Designing an antibody against a Wallemia rhodanese domain-containing protein

The target, a rhodanese domain-containing protein from Wallemia: MNFVQYKDIKPLTEAPTEDKVLIDVREPNEVIQGSIPSSYNLPLSKFEHALDLDDAEFKNLYGFNNPASGNDHKRDSIFFCLSGKRAAIACDLATKRGIKNIHNYQGSYADWLANEQAREQKALD

The starting antibody Fv, numbered sequentially along each chain: VH: QVQLVQSGAEVKKPGASVKVSCKASGYTFTSATMNWVRQAPGQGLEWMGNIILRIDKTNYNEKFKNRVTMTRDTSTSTVYMELSSLRSEDTAVYYCAREIPLRFDYWGQGTLVTVSS VL: DIVMTQSPDSLAVSLGERATINCKSSQSDPLLLLLPEYLTWYQQKPGQPPKLLIYWDDTRESGVPDRFSGSGSGTDFTLTISSLQAEDVAVYYCQNVKDTPPTFGGGTKVEIK

Co-folded model of the target and the binder:
């Protein structure tokens, strides 16, 4: 499991790539209030069941390829939540499933908001 | 700094309506959610509803859903809460509170609404 | 709606002694018992609005003294004041922010014995 920072996330929000997926494990009522651009929502409450779905069903429900797929395709999965606590759980669950290329945005949405607000404040000064 | 300033105390008769204002300053108004919480004399806190200012979406506590309306005016950075068909049990202090994710970090000073015949 | 039950309703504690406030969630789903980010504590002094004290179960808001600590998991959460001071006389509320509506506990009044 690798840790990533805001500086690693910001470029993905501006130029998404097919080899990296940004996964928000917060509940939908949190996400509707604001999210990291280009992220997909896979709530922690649905996490284990979702990984058991076939690839077509997972893609249809969540909009990205199931990281637990039996394919040898190596896609980087980047998990985040609000404070990092739920993302750590998601990373552990994914590891137990044998999912590879797992990244934890440890500062999560709280860090994203702080950095984005700092950029906005600097622009107003 | 972040500041929430509410309108002054109101005295109303049963059946009337009240509209309380909450003027925000010190932050980007639409970057947060505004909540309304009331407190009857000697009682606890009761959430009434909120407005997600970024998308102008309201969520109301089912208890008040038919009597409460929350609106915004982005030109004045002000949120309004209007409660209709007032009863004596609506006597309370009404607070606006700013929500950043999963906490209410700044609260207005409160507005006492007294409903009496 | 998730009901938050605080105990005790009131508490009298001598200066310098420990005060313990309990908050219990009606949410018992085993999958959700490991998510502490949803529990918030507020302090309210007479004539004042509530003040954010602790969020995400155990994180102190800026300016909150070290004697305040939060802990808990699953359905049971605790606010502890390790050495009660005169200025800590207040009503304390827990809050569940997981769902709409967010719900408050009934409050615990803390007084000096």
């Amino acid at each position: 499991m690798n840790f990533v920072q805001y500086k690693d996330i910001k470029p993905l929000t501006e130029a998404p790539t097919e080899d990296k997926v940004l996964i928000d494990v917060r509940e939908p009522n949190e996400v509707i209030q604001g999210s990291i651009p280009s992220s997909y929502n896979l709530p922690l409450s649905k996490f284990e069941h979702a990984l058991d779905l076939d690839d077509a069903e997972f893609k249809n429900l969540y909009g990205f390829n199931n990281p637990a797929s039996g394919n040898d395709h190596k896609r980087d999965s980047i998990f985040f939540c609000l404070s990092g606590k739920r993302a750590a759980i998601a990373c552990d669950l994914a590891t137990k499933r044998g999912i590879k290329n797992i990244h934890n945005y440890q500062g999560s949405y709280a860090d994203w908001l702080a950095n984005e607000q700092a950029r906005e404040q600097k622009a107003l000064d | 700094q972040v500041q929430l300033v509410q309108s002054g105390a109101e005295v109303k008769k049963p059946g009337a309506s009240v509209k309380v204002s909450c003027k925000a300053s010190g932050y980007t108004f639409t970057s947060a959610t505004m909540n309304w919480v009331r407190q009857a004399p000697g009682q606890g806190l009761e959430w009434m509803g909120n407005i997600i200012l970024r998308i102008d979406k309201t969520n109301y506590n089912e208890k008040f859903k038919n009597r409460v309306t929350m609106t915004r005016d982005t030109s004045t950075s002000t949120v309004y809460m209007e409660l209709s068909s007032l009863r004596s049990e609506d006597t309370a202090v009404y607070y606006c509170a700013r929500e950043i994710p999963l906490r209410f970090d700044y609260w207005g000073q409160g507005t006492l609404v007294t409903v009496s015949s | 709606d998730i009901v938050m039950t605080q105990s005790p309703d009131s508490l009298a504690v001598s200066l310098g002694e420990r005060a313990t406030i309990n908050c219990k969630s009606s949410q018992s789903d085993p999958l959700l018992l490991l998510l502490p980010e949803y529990l918030t504590w507020y302090q309210q002094k007479p004539g004042q609005p509530p003040k954010l004290l602790i969020y995400w179960d155990d994180t102190r808001e800026s300016g909150v003294p070290d004697r305040f600590s939060g802990s808990g998991s699953g359905t049971d959460f605790t606010l502890t004041i390790s050495s009660l001071q005169a200025e800590d006389v207040a009503v304390y509320y827990c809050q569940n922010v997981k769902d709409t509506p967010p719900t408050f506990g009934g409050g615990t009044k803390v007084e000096i014995k």

All structures and outcomes here were computed, and none was checked by experiment.

The first design, heavy Pro101→Leu/light Glu37→Ser/light Tyr38→Phe, ranked far below the starting antibody, which remained the parent. No reliable complex emerged. In the parent, light Glu37 hydrogen-bonded to target Ser83 and formed a salt bridge with Arg86, to which light Tyr38 also hydrogen-bonded. Removing the carboxylate and the tyrosine hydroxyl may have stripped this polar patch of partners, although the heavy swap could also have contributed.

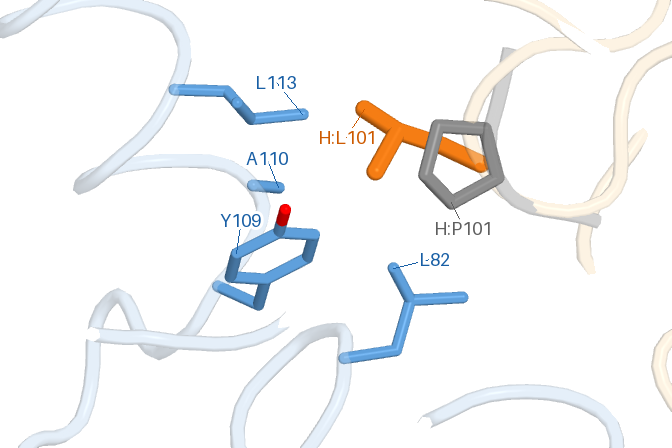
Heavy Pro101→Leu beside target Leu82, Tyr109, Ala110 and Leu113, with the old side chain gray, the new one orange and target residues blue. The close-ups each come from a single predicted structure, whose polar contacts are dashed; a bond that most other predictions lack is treated as absent in the text.

Light Asp58→Tyr left the ranking essentially unchanged and was not kept. The CDR-L2 aspartate had formed a salt bridge with target Lys85, which the neutral tyrosine only grazed. Light Glu37 also lost its hydrogen bonds to target Ser83, while CDR-L1 made new contacts with Leu44 and Arg86. The salt bridge appeared dispensable here.

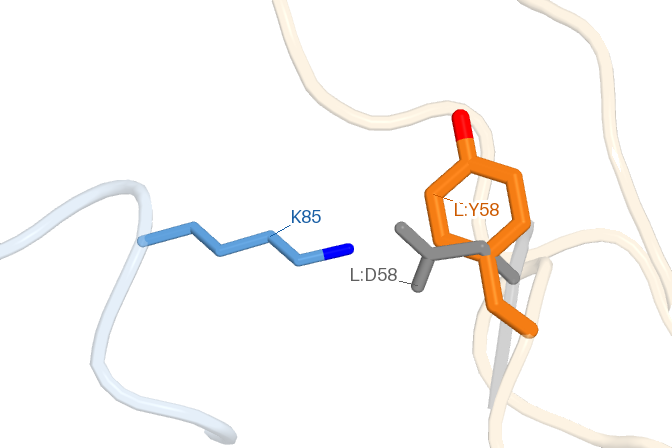
Light Asp58→Tyr near target Lys85.

The calculation was likewise indifferent to heavy Leu102→Gln/light Lys98→Phe/light Asp99→Ser, so the parent stayed. In CDR-H3, glutamine retained leucine's contacts with target Glu30 and Leu82, and its amide added a hydrogen bond to Glu30. In CDR-L3, phenylalanine reached target Glu27 and kept the hydrogen bond to Asn29, which came from the backbone and so needed no particular side chain. The serine gave up only a faint contact.

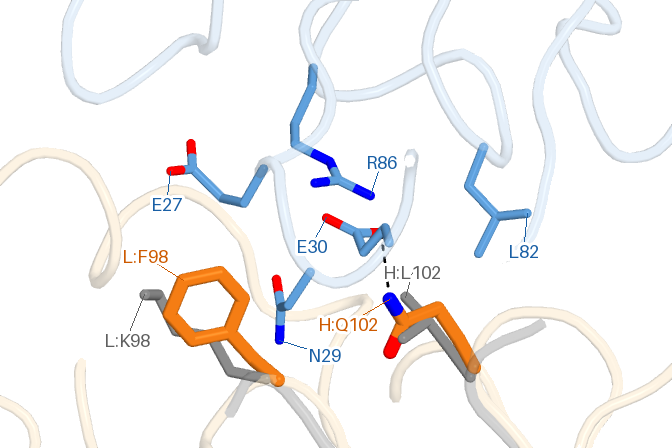
Heavy Leu102→Gln/light Lys98→Phe with target Glu27, Asn29, Glu30, Leu82 and Arg86.

Light Leu34→Met made no appreciable difference and was set aside. Neither hydrophobic side chain touched the target consistently from this CDR-L1 position.

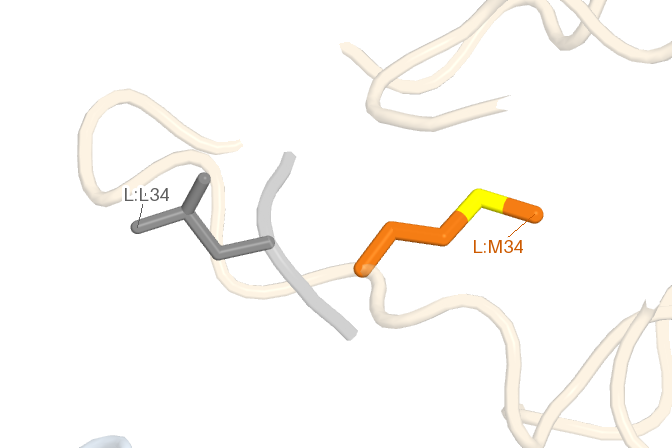
Light Leu34→Met, with the old binder overlaid on the new pose and no target residue close enough to show.

Heavy Glu99→Gln/heavy Leu102→Gln/light Glu37→Ser was strongly disfavored by the calculation and discarded. The complex could not be modelled convincingly. Glutamine at heavy 102 had already been tolerated in one combination, and heavy Glu99 had only brushed target Gln33. Suspicion therefore fell on light Glu37→Ser, shared with the first design, since serine is too short and uncharged to replace glutamate's salt bridge to target Arg86.

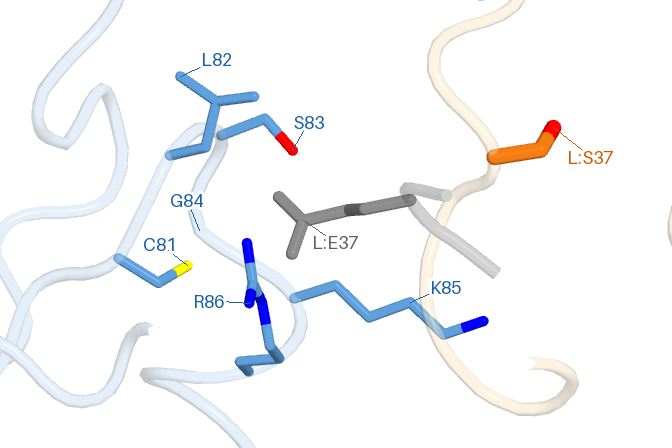
Light Glu37→Ser beside the target stretch from Cys81 to Arg86.

With light Asp57→Glu, the design ranked level with the parent, which was retained. The swap lengthened an acidic CDR-L2 side chain without bringing it into lasting contact with the target.

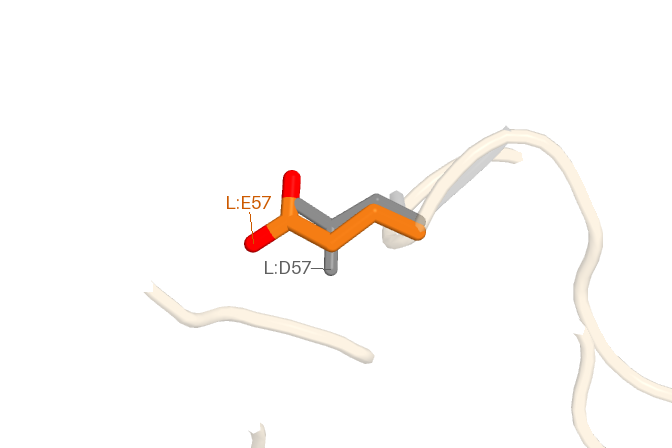
Light Asp57→Glu, with no target residue near enough to draw.

Heavy Ser31→Arg/heavy Pro101→Leu/light Glu37→Asp improved the modelled interface, and all three swaps passed into a new parent. Serine in CDR-H1 had made no stable contact, whereas the long, positive arginine reached target Gln117 and formed a salt bridge with Glu120. Leucine kept proline's contacts with target Leu82, Tyr109 and Leu113 and added Ala110, plausibly covering this hydrophobic patch more fully. The shorter light Asp37 lost all of glutamate's contacts, so those were not indispensable in this combination. The heavy swaps offered the likelier explanation, but neither was tested alone.

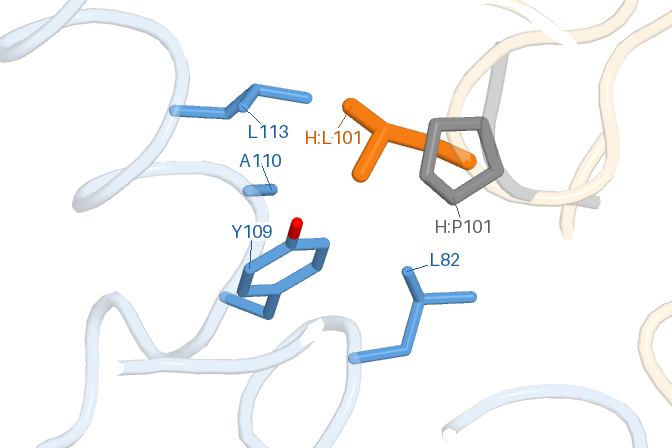
Heavy Pro101→Leu against target Leu82, Tyr109, Ala110 and Leu113.

Heavy Leu101→Phe/heavy Leu102→Lys/light Trp56→Tyr ranked far lower and was dropped. It yielded no trustworthy binding geometry. All three original residues had touched target Leu82, with light Trp56 also lying against Ser83 and Ala110. A bulky ring, a new charge and a smaller aromatic may together have spoiled the fit around that leucine.

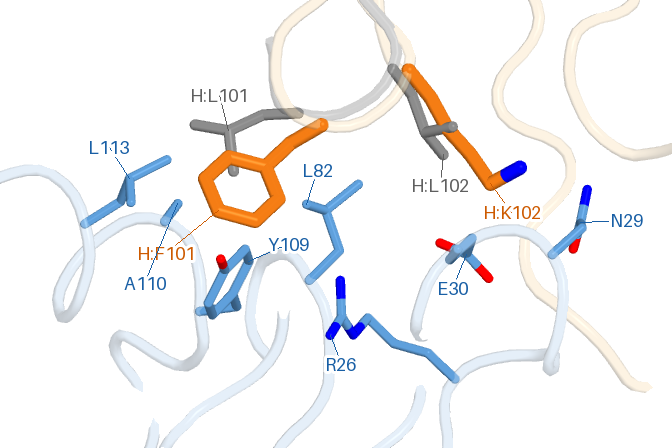
Heavy Leu101→Phe/heavy Leu102→Lys, overlaid on the earlier design's pose, with target Arg26, Asn29, Glu30, Leu82, Tyr109, Ala110 and Leu113.

Light Pro36→Ile was expected to enhance affinity greatly, and this design became the parent. Isoleucine lay against target Lys85 and Arg86, as proline had, so the main changes were among its CDR-L1 neighbors. Light Asp37 gained a hydrogen bond to target Ser83 and a salt bridge with Lys85. Light Leu33 took over from light Leu35 against target Leu44, while light Tyr38 let go of target Leu82 and Ser83. Proline restricts the backbone, and replacing it probably let the loop settle into a better arrangement.

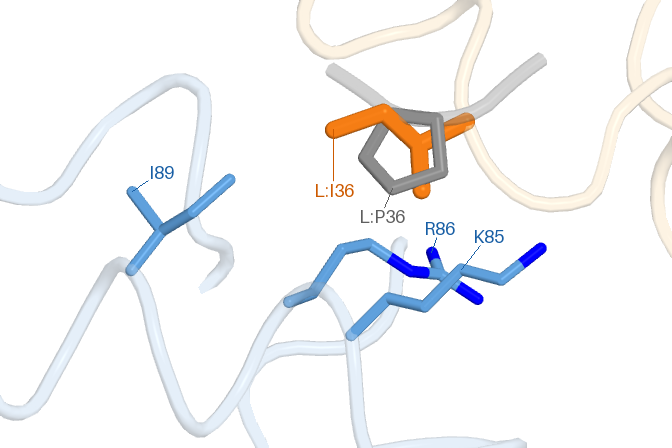
Light Pro36→Ile beside target Lys85, Arg86 and Ile89.

The modelled interface deteriorated sharply with heavy Ile55→Val/heavy Glu99→Leu/light Asp37→Ser, and the parent stood. Valine still touched target Ile32, although nearby heavy Lys57 no longer did, and leucine at heavy 99 lost only a marginal contact. Serine at light 37 surrendered the bonds to target Ser83 and Lys85, and light Leu33 left target Leu44. These CDR-L1 losses seemed the likeliest cause, outweighing new contacts with target Gly34, Leu82 and Leu113.

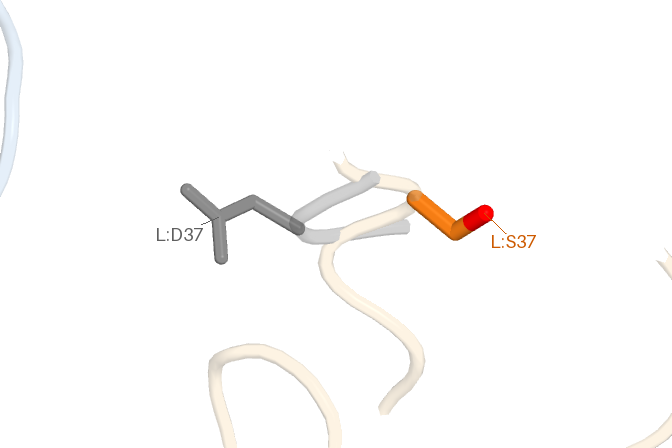
Light Asp37→Ser, with the old binder superimposed on the new pose and no target residue within drawing range.

Light Thr100→Glu also ranked much lower and was rejected. Neither residue held a contact with the target, so the effect was presumably indirect. Nearby light Lys98 lost its backbone hydrogen bond to target Asn29, and light Asp37 switched its salt bridge from target Lys85 to Arg86. The added charge may have disturbed CDR-L3, but these contacts did not fully explain so large a drop.

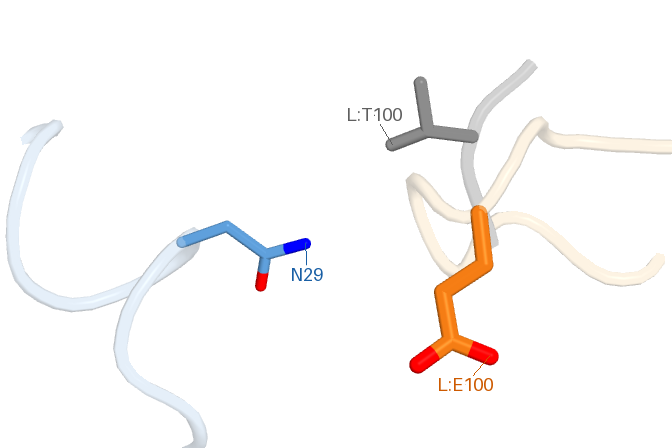
Light Thr100→Glu near target Asn29.

Heavy Thr28→Ser/heavy Ile52→Thr/light Leu34→Val was heavily disfavored and went no further. Heavy Ile52 in CDR-H2 had rested against target Gln33, a contact the smaller, more polar threonine failed to hold. The other swapped positions had contributed little direct contact. The antibody shifted on the target, separating heavy Lys57 from target Ile32 and light Ile36 from target Arg86, and breaking light Asp37's salt bridge. Lost support from CDR-H2 was one possible cause.

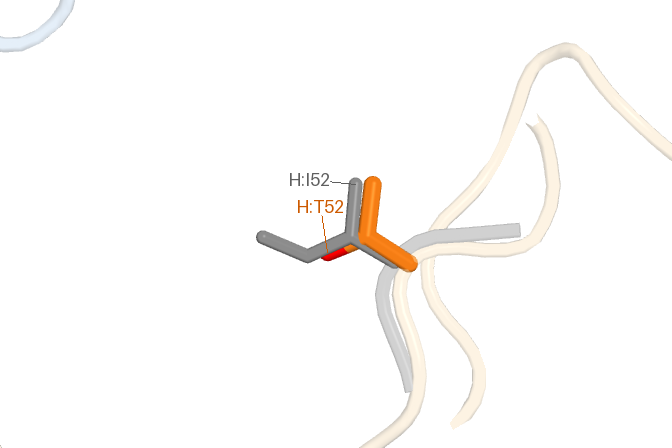
Heavy Ile52→Thr, with the old binder laid over the new pose and no target residue close enough to appear.

For heavy Thr33→Ala/heavy Leu102→Asn/light Leu34→Tyr, predicted affinity fell steeply, leaving the parent in place. Alanine lacked the hydroxyl to continue threonine's hydrogen bond to target Gln33. Asparagine kept leucine's contacts and hydrogen-bonded to target Glu30. Tyrosine reached target Arg86, but light Ile36 lost that residue, light Leu33 left target Leu44, and light Asp37 traded target Lys85 for Arg86. Either the missing hydrogen bond or the rearranged CDR-L1 could have been responsible.

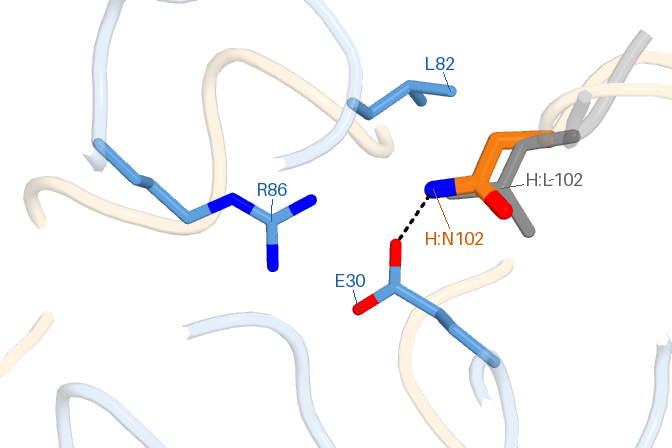
Heavy Leu102→Asn with target Glu30, Leu82 and Arg86.

Heavy Leu102→Met/light Leu31→Tyr/light Leu34→Ser ranked lower and was not adopted. Methionine preserved the contacts with target Glu30 and Leu82. The light swaps both created contacts, tyrosine hydrogen-bonding to target Glu48 and serine touching Ser45, yet light Leu33 again came away from target Leu44. The new polar contacts may have been a poor exchange for that hydrophobic one.

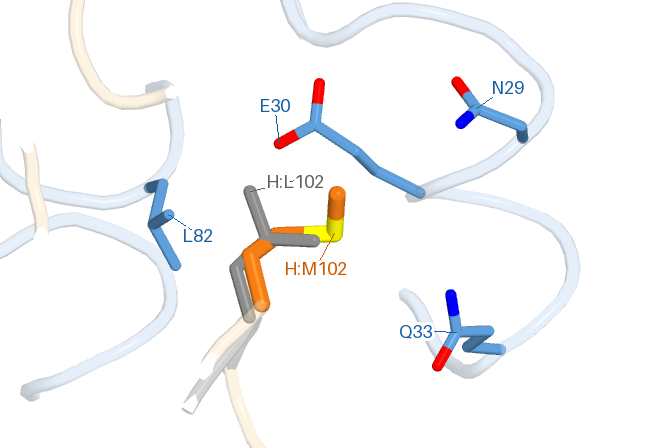
Heavy Leu102→Met among target Asn29, Glu30, Gln33 and Leu82.

The calculation strongly disfavored heavy Arg31→Gly/light Leu34→Phe/light Asp57→Asn, so it too was discarded. Glycine removed the salt bridge to target Glu120. Phenylalanine found no lasting partner, and asparagine, like aspartate, only skimmed target Lys85. Meanwhile light Leu33, Ile36 and Asp37 lost their respective contacts with target Leu44, Arg86 and Lys85. With losses on both chains, the arginine's share could not be separated out.

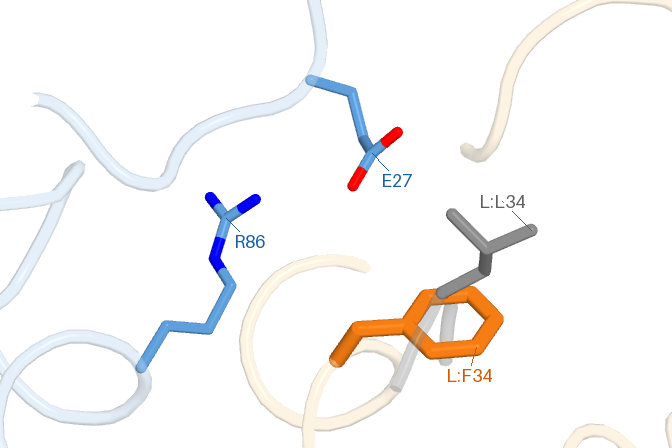
Light Leu34→Phe near target Glu27 and Arg86.

On its own, light Asp37→Ser was expected to reduce affinity substantially, and the aspartate was retained. Serine made neither the hydrogen bond to target Ser83 nor the salt bridge with Lys85. The losses spread to light Leu33 at target Leu44, light Ile36 at target Arg86, and light Trp56's backbone hydrogen bond to target Lys85. The carboxylate thus appeared to anchor the surrounding loops, and its removal could account for much of the earlier drop from this parent when the swap was combined with others.

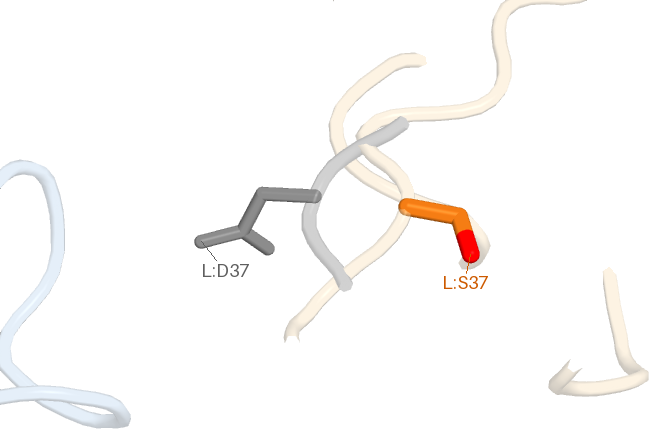
Light Asp37→Ser, shown with the old binder aligned to the new pose and no target residue in range.

Heavy Leu102→Gly made the modelled interface deteriorate and was not carried forward. Without a side chain, the position lost touch with target Glu30 and Leu82. Since glutamine had been tolerated in an earlier combination, filling this space probably mattered more than being strictly hydrophobic.

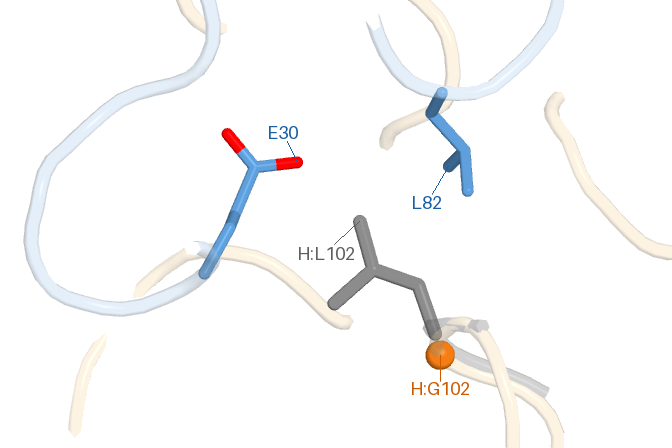
Heavy Leu102→Gly beside target Glu30 and Leu82.

The best design overall was therefore heavy Ser31→Arg/heavy Pro101→Leu/light Pro36→Ile/light Glu37→Asp, which ranked far above the start and had a confidently predicted interface.

Its sequence: VH: QVQLVQSGAEVKKPGASVKVSCKASGYTFTRATMNWVRQAPGQGLEWMGNIILRIDKTNYNEKFKNRVTMTRDTSTSTVYMELSSLRSEDTAVYYCAREILLRFDYWGQGTLVTVSS VL: DIVMTQSPDSLAVSLGERATINCKSSQSDPLLLLLIDYLTWYQQKPGQPPKLLIYWDDTRESGVPDRFSGSGSGTDFTLTISSLQAEDVAVYYCQNVKDTPPTFGGGTKVEIK

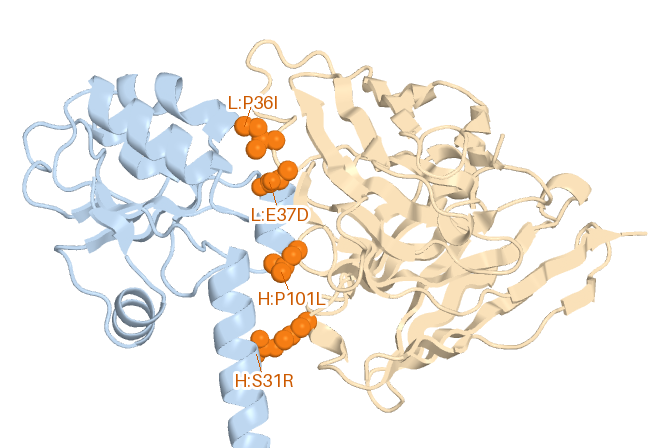
The whole final complex, with the target pale blue, the binder pale orange and side chains that differ from the start as orange spheres.

The predictions favored, most clearly, a CDR-L1 fitted to target Ser83 and the helix bearing Lys85 and Arg86. That meant isoleucine rather than proline at light 36, an acidic side chain at light 37, and light Leu33 against target Leu44 and Ile89. Around target Leu82, they favored leucine at heavy 101, a space-filling side chain at heavy 102 and retention of light Trp56. A long positive residue at heavy 31 suited target Glu120, while heavy Thr33's hydroxyl and hydrophobic heavy Ile52 suited target Gln33. The evidence for heavy 31, 33, 52 and 101 and light 56 came only from combined swaps.

The calculations argued against serine at light 37, glycine at heavy 102 and glutamate at light 100. Conservative swaps at light 34 and 57 were neutral in the starting antibody, but every later design that altered light 34 ranked lower, always alongside other swaps. Extra peripheral contacts were not favored when they came with a loosening of CDR-L1's hold on the target.